The surface this binder covers is a long stretch of mostly helical protein, with leucines, methionines and aromatic rings down the middle and charged residues around the edges. It belongs to an archaeal DUF2153 domain-containing protein, our target.

The target sequence is: MEALNVNWVERSEKTLEELKELREKKDQDRLDRVRAMRFAFMALGQSLAGWMQWVNSPEVMSNFTKEELEEMSQTVLRMVEKFVEYDIEITNEGMQKGVAKQREQEHLGQQGNHFVI

We start from this 93-residue minibinder: PSISEVIDKALEVAKELRNSDEVDDKKVNKIIDIALDALKDDPEFVELVRDLVRILKTSKAGKNPKIKKYYYLFILNLLIFYLIMKYFKLQLN

The predicted pose of the binder on its target:
Amino acid sequence: MEALNVNWVERSEKTLEELKELREKKDQDRLDRVRAMRFAFMALGQSLAGWMQWVNSPEVMSNFTKEELEEMSQTVLRMVEKFVEYDIEITNEGMQKGVAKQREQEHLGQQGNHFVI
Amino acid sequence: PSISEVIDKALEVAKELRNSDEVDDKKVNKIIDIALDALKDDPEFVELVRDLVRILKTSKAGKNPKIKKYYYLFILNLLIFYLIMKYFKLQLN
């Protein structure tokens, strides 16, 4: 086995199989779907990070020109920007609908603690 | 094809690619094109993926089967994650 770190491939495929099983689950509610989207988003970010680490290994990096590596870096930056925008969208969706409603119920329970404190 | 069918086909191609020492460029690029068409409502993401594919095809990495294999596996993972996110988002109504 070469010293290259390709563990992100196996981790990604395990995650994708888990997401496939969640996709096929019939008794999902809205919160389950929001959580699955966030899990997929976090897994996508982890896969990108692992891939970038792999690209930066000497054996892999030597197969690209400096200009190609710079274009890849710019593409990754734009992907990170989209991941941030998507994370904001998921957060707003949760706050407005199911996740925010559940957190309000949890907060009302903690409201009892708040009044004691 | 439905988003769910595209996901299943892309997973199958990714599994075949992972278990092979050779890259079937035609099969991989066909599923990439199908997945990108299913994601055409996000043209910025499509552009980013097409840029990554272009870089591979014009680089020495595109002529190195081992490096090309893992590069394509990343592209497939990227597409499959995005398709899954779209699948769940559409079900939020």
């Amino acid at each position: 086995m070469e010293a290259l770190n390709v563990n992100w491939v196996e981790r990604s495929e395990k995650t994708l199989e888990e997401l496939k099983e969640l996709r096929e689950k019939k008794d999902q509610d809205r919160l389950d779907r929001v959580r699955a989207m966030r899990f997929a988003f976090m897994a996508l970010g982890q896969s990108l990070a692992g891939w970038m680490q792999w690209v930066n290994s000497p054996e892999v990096m030597s197969n690209f020109t400096k200009e190609e590596l710079e274009e890849m870096s710019q593409t990754v930056l734009r992907m990170v920007e989209k991941f941030v925008e998507y994370d904001i969208e998921i957060t707003n969706e949760g706050m407005q609908k199911g996740v925010a409603k559940q957190r309000e119920q949890e907060h009302l329970g903690q409201q009892g603690n708040h009044f004691v404190i | 094809p439905s988003i769910s069918e595209v996901i299943d086909k892309a997973l199958e191609v990714a599994k075949e690619l992972r278990n092979s020492d050779e890259v079937d460029d035609k099969k991989v690029n066909k599923i990439i094109d199908i997945a990108l068409d299913a994601l055409k409502d996000d043209p910025e993401f499509v552009e980013l993926v097409r840029d990554l594919v272009r870089i591979l095809k014009t680089s020495k990495a595109g002529k190195n089967p081992k490096i090309k294999k893992y590069y394509y596996l990343f592209i497939l993972n990227l597409l499959i994650f995005y398709l899954i996110m779209k699948y769940f988002k559409l079900q939020l109504n």

The binder lays its fourth helix along that surface, flanked by its first and third. Every structure and binding effect here is a computed estimate that would need confirming by experiment. We compare each mutant with the template, meaning the best design so far.

We begin with L11A/Y70L. Binder L11 rests on target L16 and K20, and binder Y70 on target V6, V9 and W54. Relative to the template, the predicted interaction is neither stronger nor weaker. The smaller residues let go of K20 and V9 but keep the rest, which is apparently enough. The template stays.

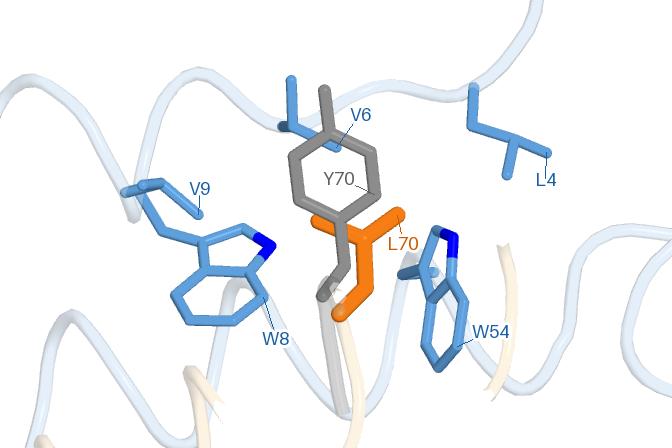
Y70L with target V6, V9 and W54, showing the old side chain in gray, the new one in orange and the target in blue. Throughout, dashed lines are the polar contacts of just the one model drawn; the text goes by what most predictions agree on, which may be fewer bonds.

Next is Y71L, replacing a ring that lies against target W51, F64 and M72. The computed effect is reduced engagement. Leucine keeps W51 and F64 but misses M72, and a nearby backbone hydrogen bond to target N63 disappears. A broad ring probably fills this aromatic corner better, and we keep the tyrosine.

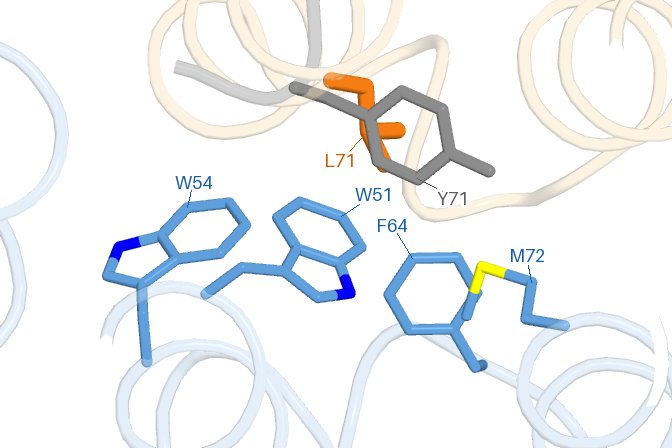
Y71L with target W51, F64 and M72.

I80W enlarges a side chain that touches target L16. This mutant is predicted to be on par with the template. Tryptophan adds contact with target S12, so there seems to be room for bulk, but little reward. We leave it behind.

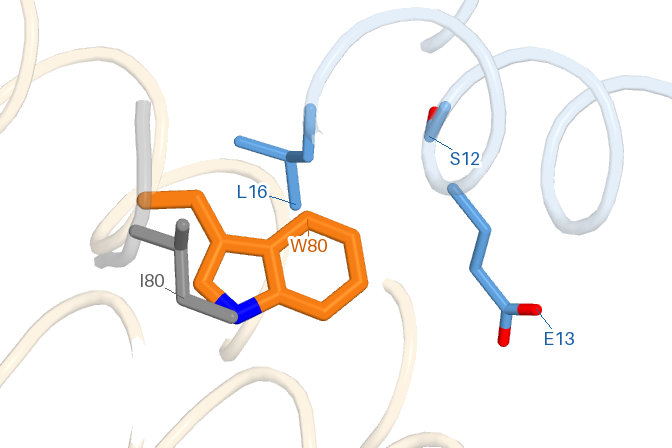
I80W with target S12, E13 and L16.

In R54P/K66S, binder R54 starts with a salt bridge to target E71, while binder K66 has no steady partner. Predicted affinity holds steady. Proline gives up the bridge and serine only grazes target W54. The bridge may be worth little, as is common where water competes for the charges. Neither mutation is kept.

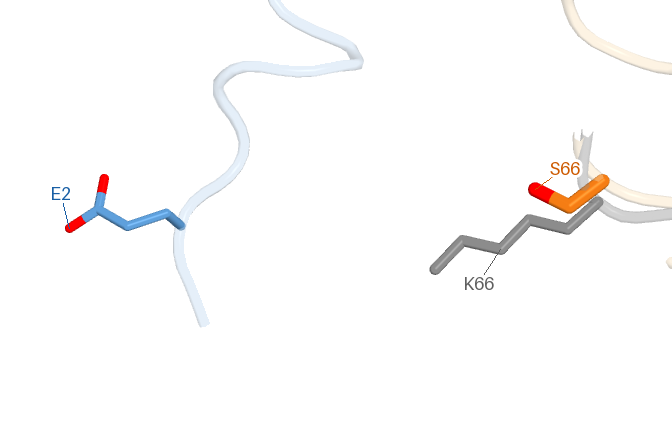
K66S with target E2.

L11M returns to the leucine lying on target L16 and K20. The modelled grip tightens. Methionine holds L16 but loses steady contact with K20, while binder F81 gains contact with target S12. A flexible side chain may let the helices settle better, though the contacts don't really explain the gain. L11M becomes the template.

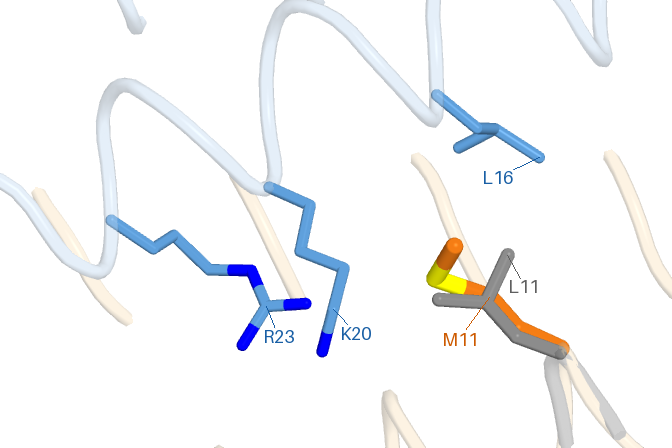
L11M with target L16, K20 and R23.

Now take I84T/F88L. Binder I84 touches target L19, and binder F88 sits among target L22, R23, R33, A36 and M37. In the model, this pair seems to leave affinity intact. Threonine merely brushes R23, and leucine keeps only A36 and M37, so the full reach of the ring appears dispensable. The template is unchanged.

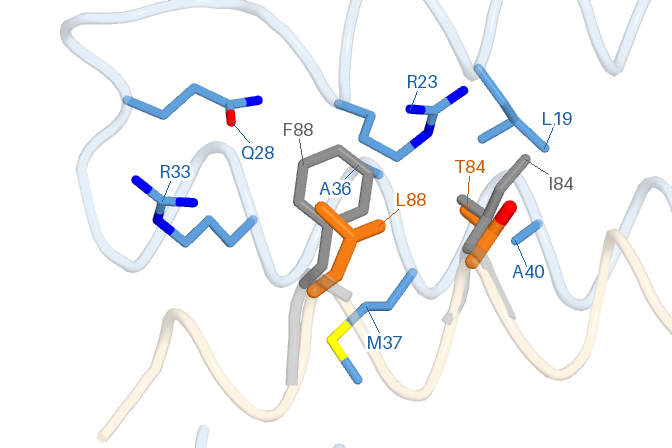
I84T/F88L with target L19, R23, R33, A36 and M37.

With L78G/L92Q, we change one leucine that touches target L44 and M79, and another that lies along target R30, R33, V34, M37 and E93. The predicted interaction is weaker than the template's. Glycine hardly reaches target F83, and glutamine trades its packing for a backbone hydrogen bond to target K97. Lost hydrophobic contact at either site could be responsible, and glycine may also destabilize the helix. Both leucines stay.

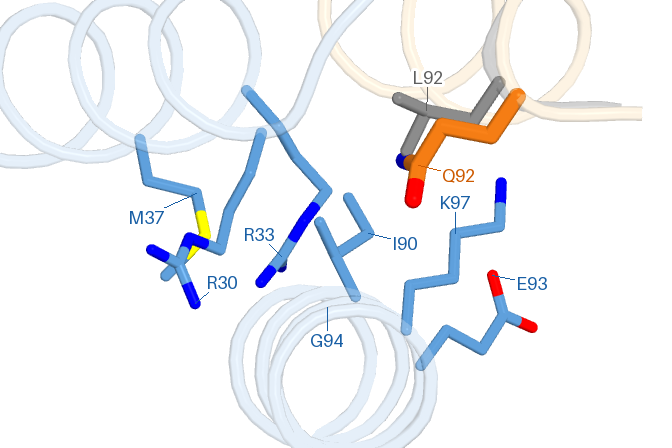
L92Q with target R30, R33, M37, E93 and K97.

F74V/F88D alters two rings: binder F74, against target W8, L48 and W51, and binder F88, in its pocket around target A36 and M37. Computed engagement is reduced. Valine loses L48, and aspartate keeps only M37. Removing nonpolar bulk and putting a charge beside methionine could both cost something, and we can't separate them. We drop the pair.

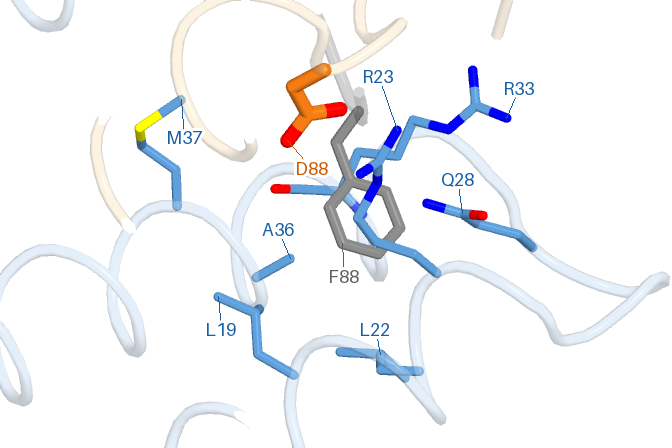
F88D with target L22, R23, R33, A36 and M37.

In L52Y/L78F, binder L52 starts on target T75 and M79, and binder L78 on target L44 and M79. The mutant is predicted to bind about as well as the template. Tyrosine shifts to target V76 and hydrogen-bonds to target W51, while phenylalanine adds target V80 and F83. Binder I55, I67 and Y71 each lose some packing, perhaps offsetting those gains. Neither ring is adopted.

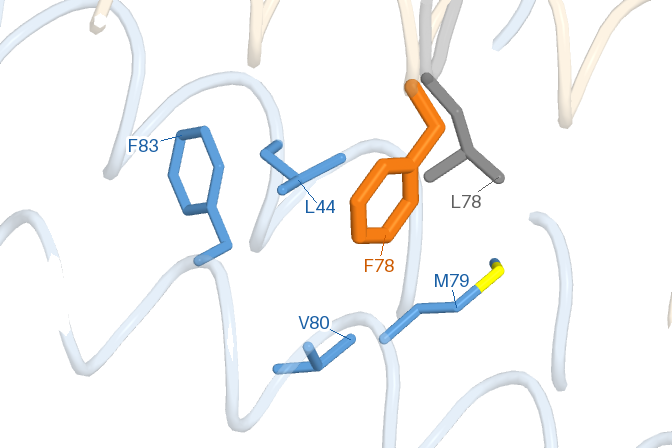
L78F with target L44, M79, V80 and F83.

K66R changes a lysine that, in this template, touches target L4. Expected affinity stays level. Arginine only skims target A3 and E59, suggesting that this edge position contributes little. We keep the lysine.

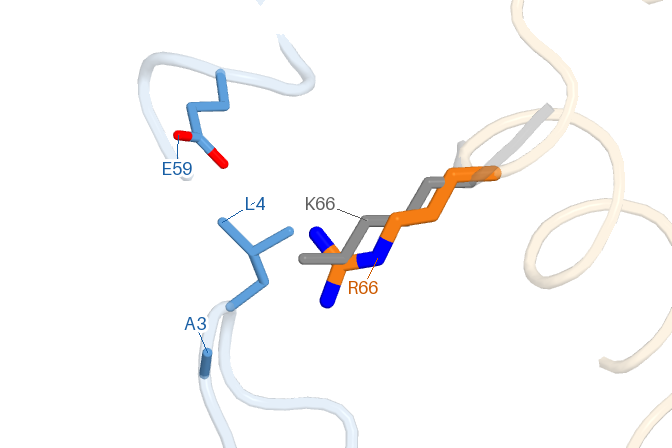
K66R with target A3, L4 and E59.

Next comes N77D/F81Y. Binder N77 hydrogen-bonds to target S12 and S47, and binder F81 is surrounded by target S12, T15, L16, L19, A40, A43 and L44. The predicted grip becomes tighter. Aspartate keeps both serine bonds and now packs against S47. Tyrosine preserves the ring's hydrophobic contacts and hydrogen-bonds to both the side chain and backbone of S12. Satisfying polar groups inside a greasy groove plausibly helps, though we can't credit either mutation alone. Both join L11M in the template.

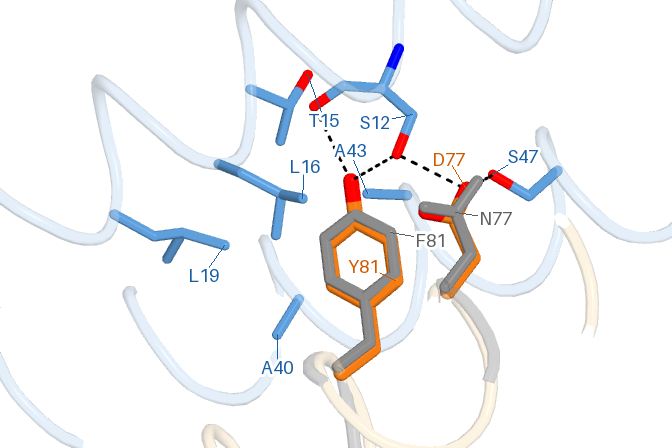
N77D/F81Y with target S12, T15, L16, L19, A40, A43 and S47.

D51T replaces an aspartate that only just reaches target T75. It seems to leave computed affinity where it was. Threonine packs against target E71 and T75 and removes a negative charge near that glutamate, but evidently this isn't enough by itself. The template stays.

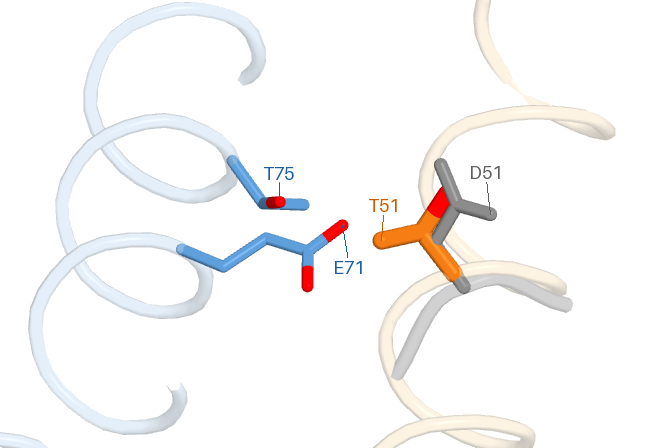
D51T with target E71 and T75.

Consider A61W/Y70P. Binder A61, in a loop, makes a backbone hydrogen bond to target N63 and touches target F64, while binder Y70 covers target V6, V9 and W54. The predicted interaction is far weaker than the template's. Tryptophan still bonds to N63 but leaves F64, and proline keeps only W54. Binder K60 loses N63, and binder Y81 loses its bond to the target S12 backbone. Proline may distort the fourth helix, or tryptophan may crowd the loop. We discard both.

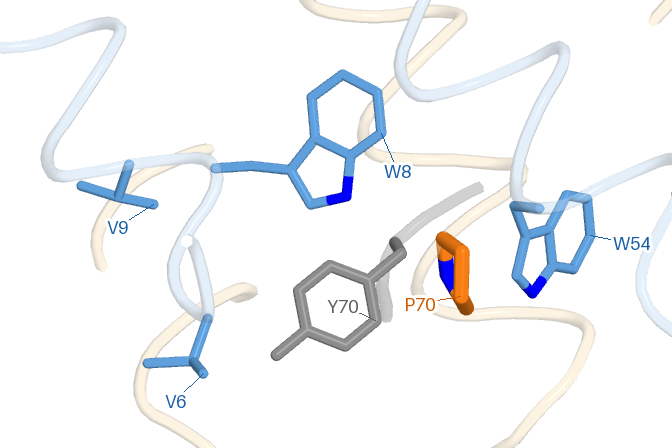
Y70P with target V6, V9 and W54.

In D8Q/F88W, binder D8 begins with salt bridges to target K20 and R23, and binder F88 lies against that same arginine and its pocket neighbors. Modelled engagement falls. Glutamine barely reaches either charge. Tryptophan adds target L19, yet binder S4 and I7 both lose R23. The first helix may be coming loose, through lost charge pairing or crowding by the larger ring. Neither mutation is retained.

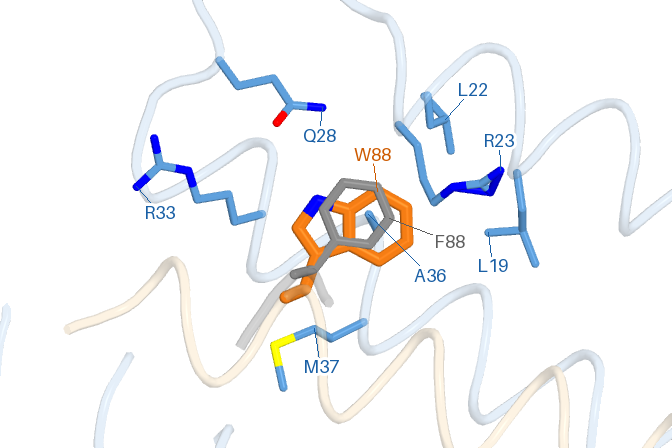
F88W with target L19, L22, R23, R33 and M37.

I67V/K86M takes an isoleucine that touches target W54, V60 and N63, and a lysine that grazes target Y86. We predict binding on par with the template. Valine keeps just W54, and methionine finds no lasting partner, so the lost contacts look peripheral. We move on without them.

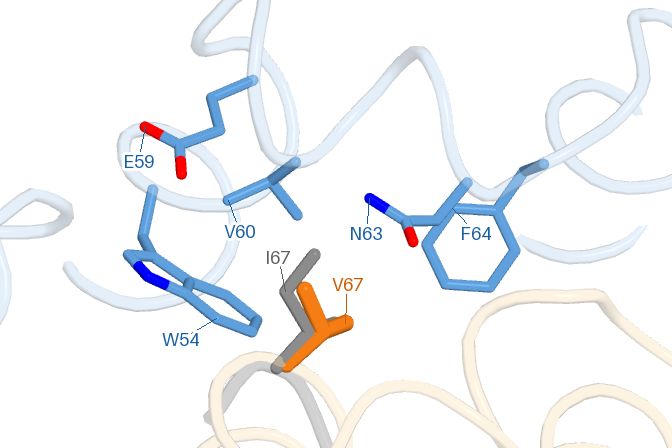
I67V with target W54, V60 and N63.

In I7V/F88H, binder I7 rests on target R23, and binder F88 spans its pocket from target L22 to M37. Predicted affinity holds. Valine still reaches R23, while histidine keeps most of the pocket and hydrogen-bonds to target R33. A modest polar ring seems acceptable between these arginines, but the template stays.

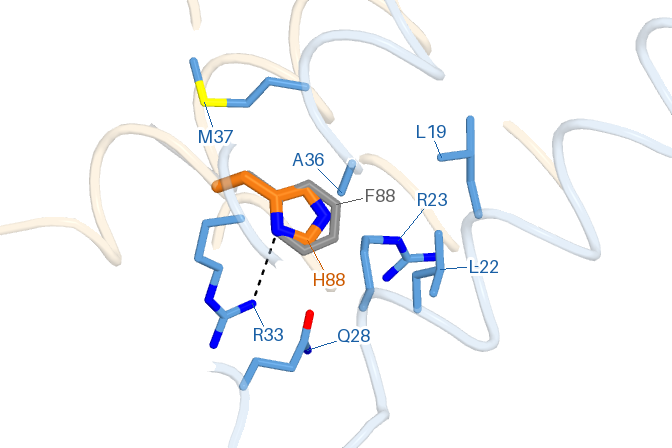
F88H with target R23, R33, A36 and M37.

Now for M85V/K89P. Binder M85 lies on target A40, F41 and Y86, while binder K89 touches target M37 and pairs with target E89. The modelled grip loosens sharply. Valine swaps A40 for M37, and proline touches target R33 and M37 but forms no salt bridge. Farther along, binder F74 and D77 lose packing on target S47. Both new residues suit helices poorly, so a disturbed fourth helix is a plausible cause. We reject the pair.

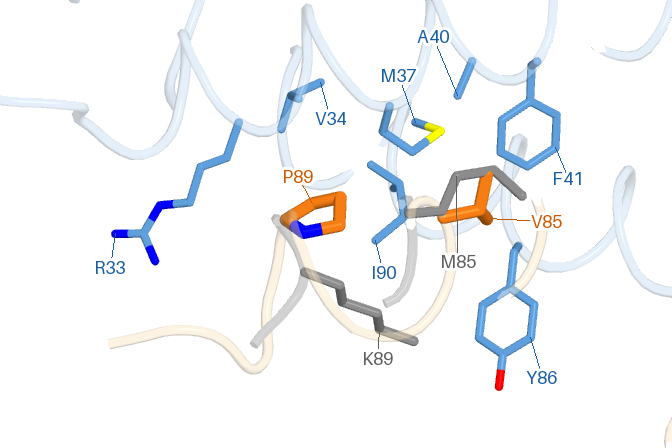
M85V/K89P with target R33, M37, A40, F41 and Y86.

Y70D/D77E changes the binder tyrosine on target V6, V9 and W54, and the binder aspartate bonded to target S12 and S47. This appears to diminish predicted affinity greatly. The new aspartate hydrogen-bonds to W54 but abandons both valines. Glutamate keeps the serine bonds and reaches target W8, while binder K60 loses target N63. A charge on the valine patch could be costly, as could a longer acid in the groove. Neither is carried forward.

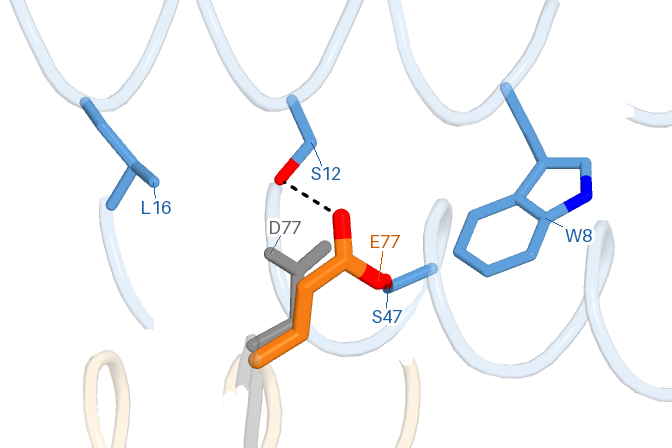
D77E with target W8, S12 and S47.

D51T/Y82R revisits the binder aspartate near target T75, together with a binder tyrosine that touches target F83. Relative to the template, the predicted interaction is stronger. Threonine again packs on target E71 and T75. Arginine lies against target Y86 and hydrogen-bonds to it, and binder D42 now engages that ring too. Since D51T alone made no clear difference, the gain points to Y82R, by itself or with the threonine's help, probably through this polar network. Both are kept.

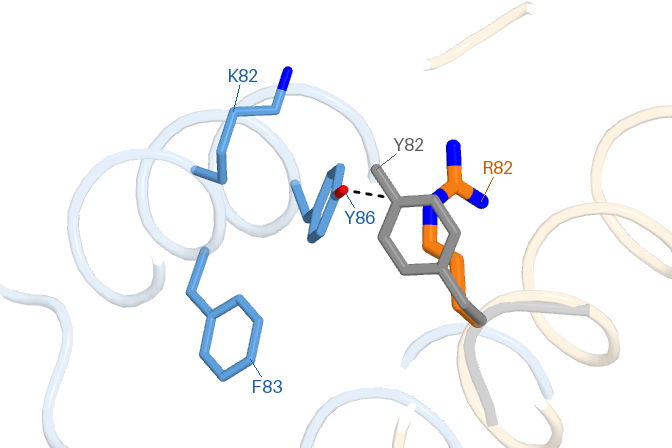
Y82R with target K82, F83 and Y86.

That gives us the best design overall, L11M/D51T/N77D/F81Y/Y82R, which is predicted to bind far better than the starting design, with a confidently modelled interface.

Its sequence is: PSISEVIDKAMEVAKELRNSDEVDDKKVNKIIDIALDALKDDPEFVELVRTLVRILKTSKAGKNPKIKKYYYLFILDLLIYRLIMKYFKLQLN

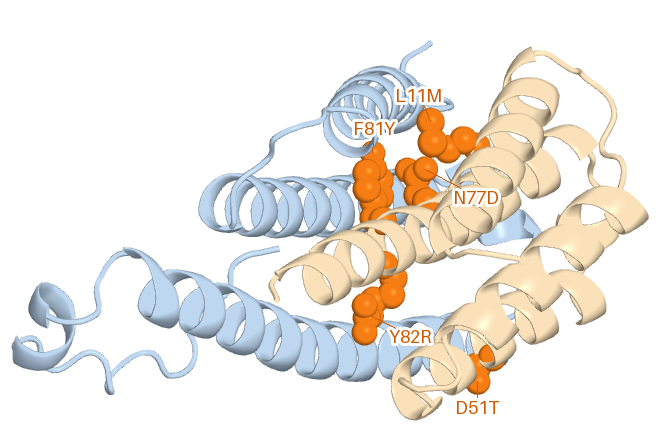
The final complex, with the target in pale blue, the binder in pale orange and the side chains that differ from the start as orange spheres.

So what does this target want? The predictions favor an unbroken fourth helix with a largely hydrophobic face. That means an aromatic ring at binder 71 against target W51 and F64, and substantial nonpolar side chains at binder 70, 74, 78, 85 and 92, although the evidence for those comes from paired mutations. In the middle, they favor binder D77 and Y81 together, bonding to target S12 and S47 while the ring fills the groove.

On the flanks, the predictions favor methionine at binder 11 over target L16, and arginine at binder 82 against target Y86, accompanied by T51. An acid at binder 8, facing target R23, looks worth keeping. Binder 54, 66, 67, 80 and 84 tolerate the changes tried, and binder 88 accepts phenylalanine, leucine or histidine.

The things to avoid, again judging from pairs, are proline or glycine in the fourth helix, aspartate at binder 70 or 88, a longer acid at 77, and tryptophan at 61 or 88. Extra contacts alone often leave predicted binding unchanged, so look for side chains that suit their site without disturbing their neighbors.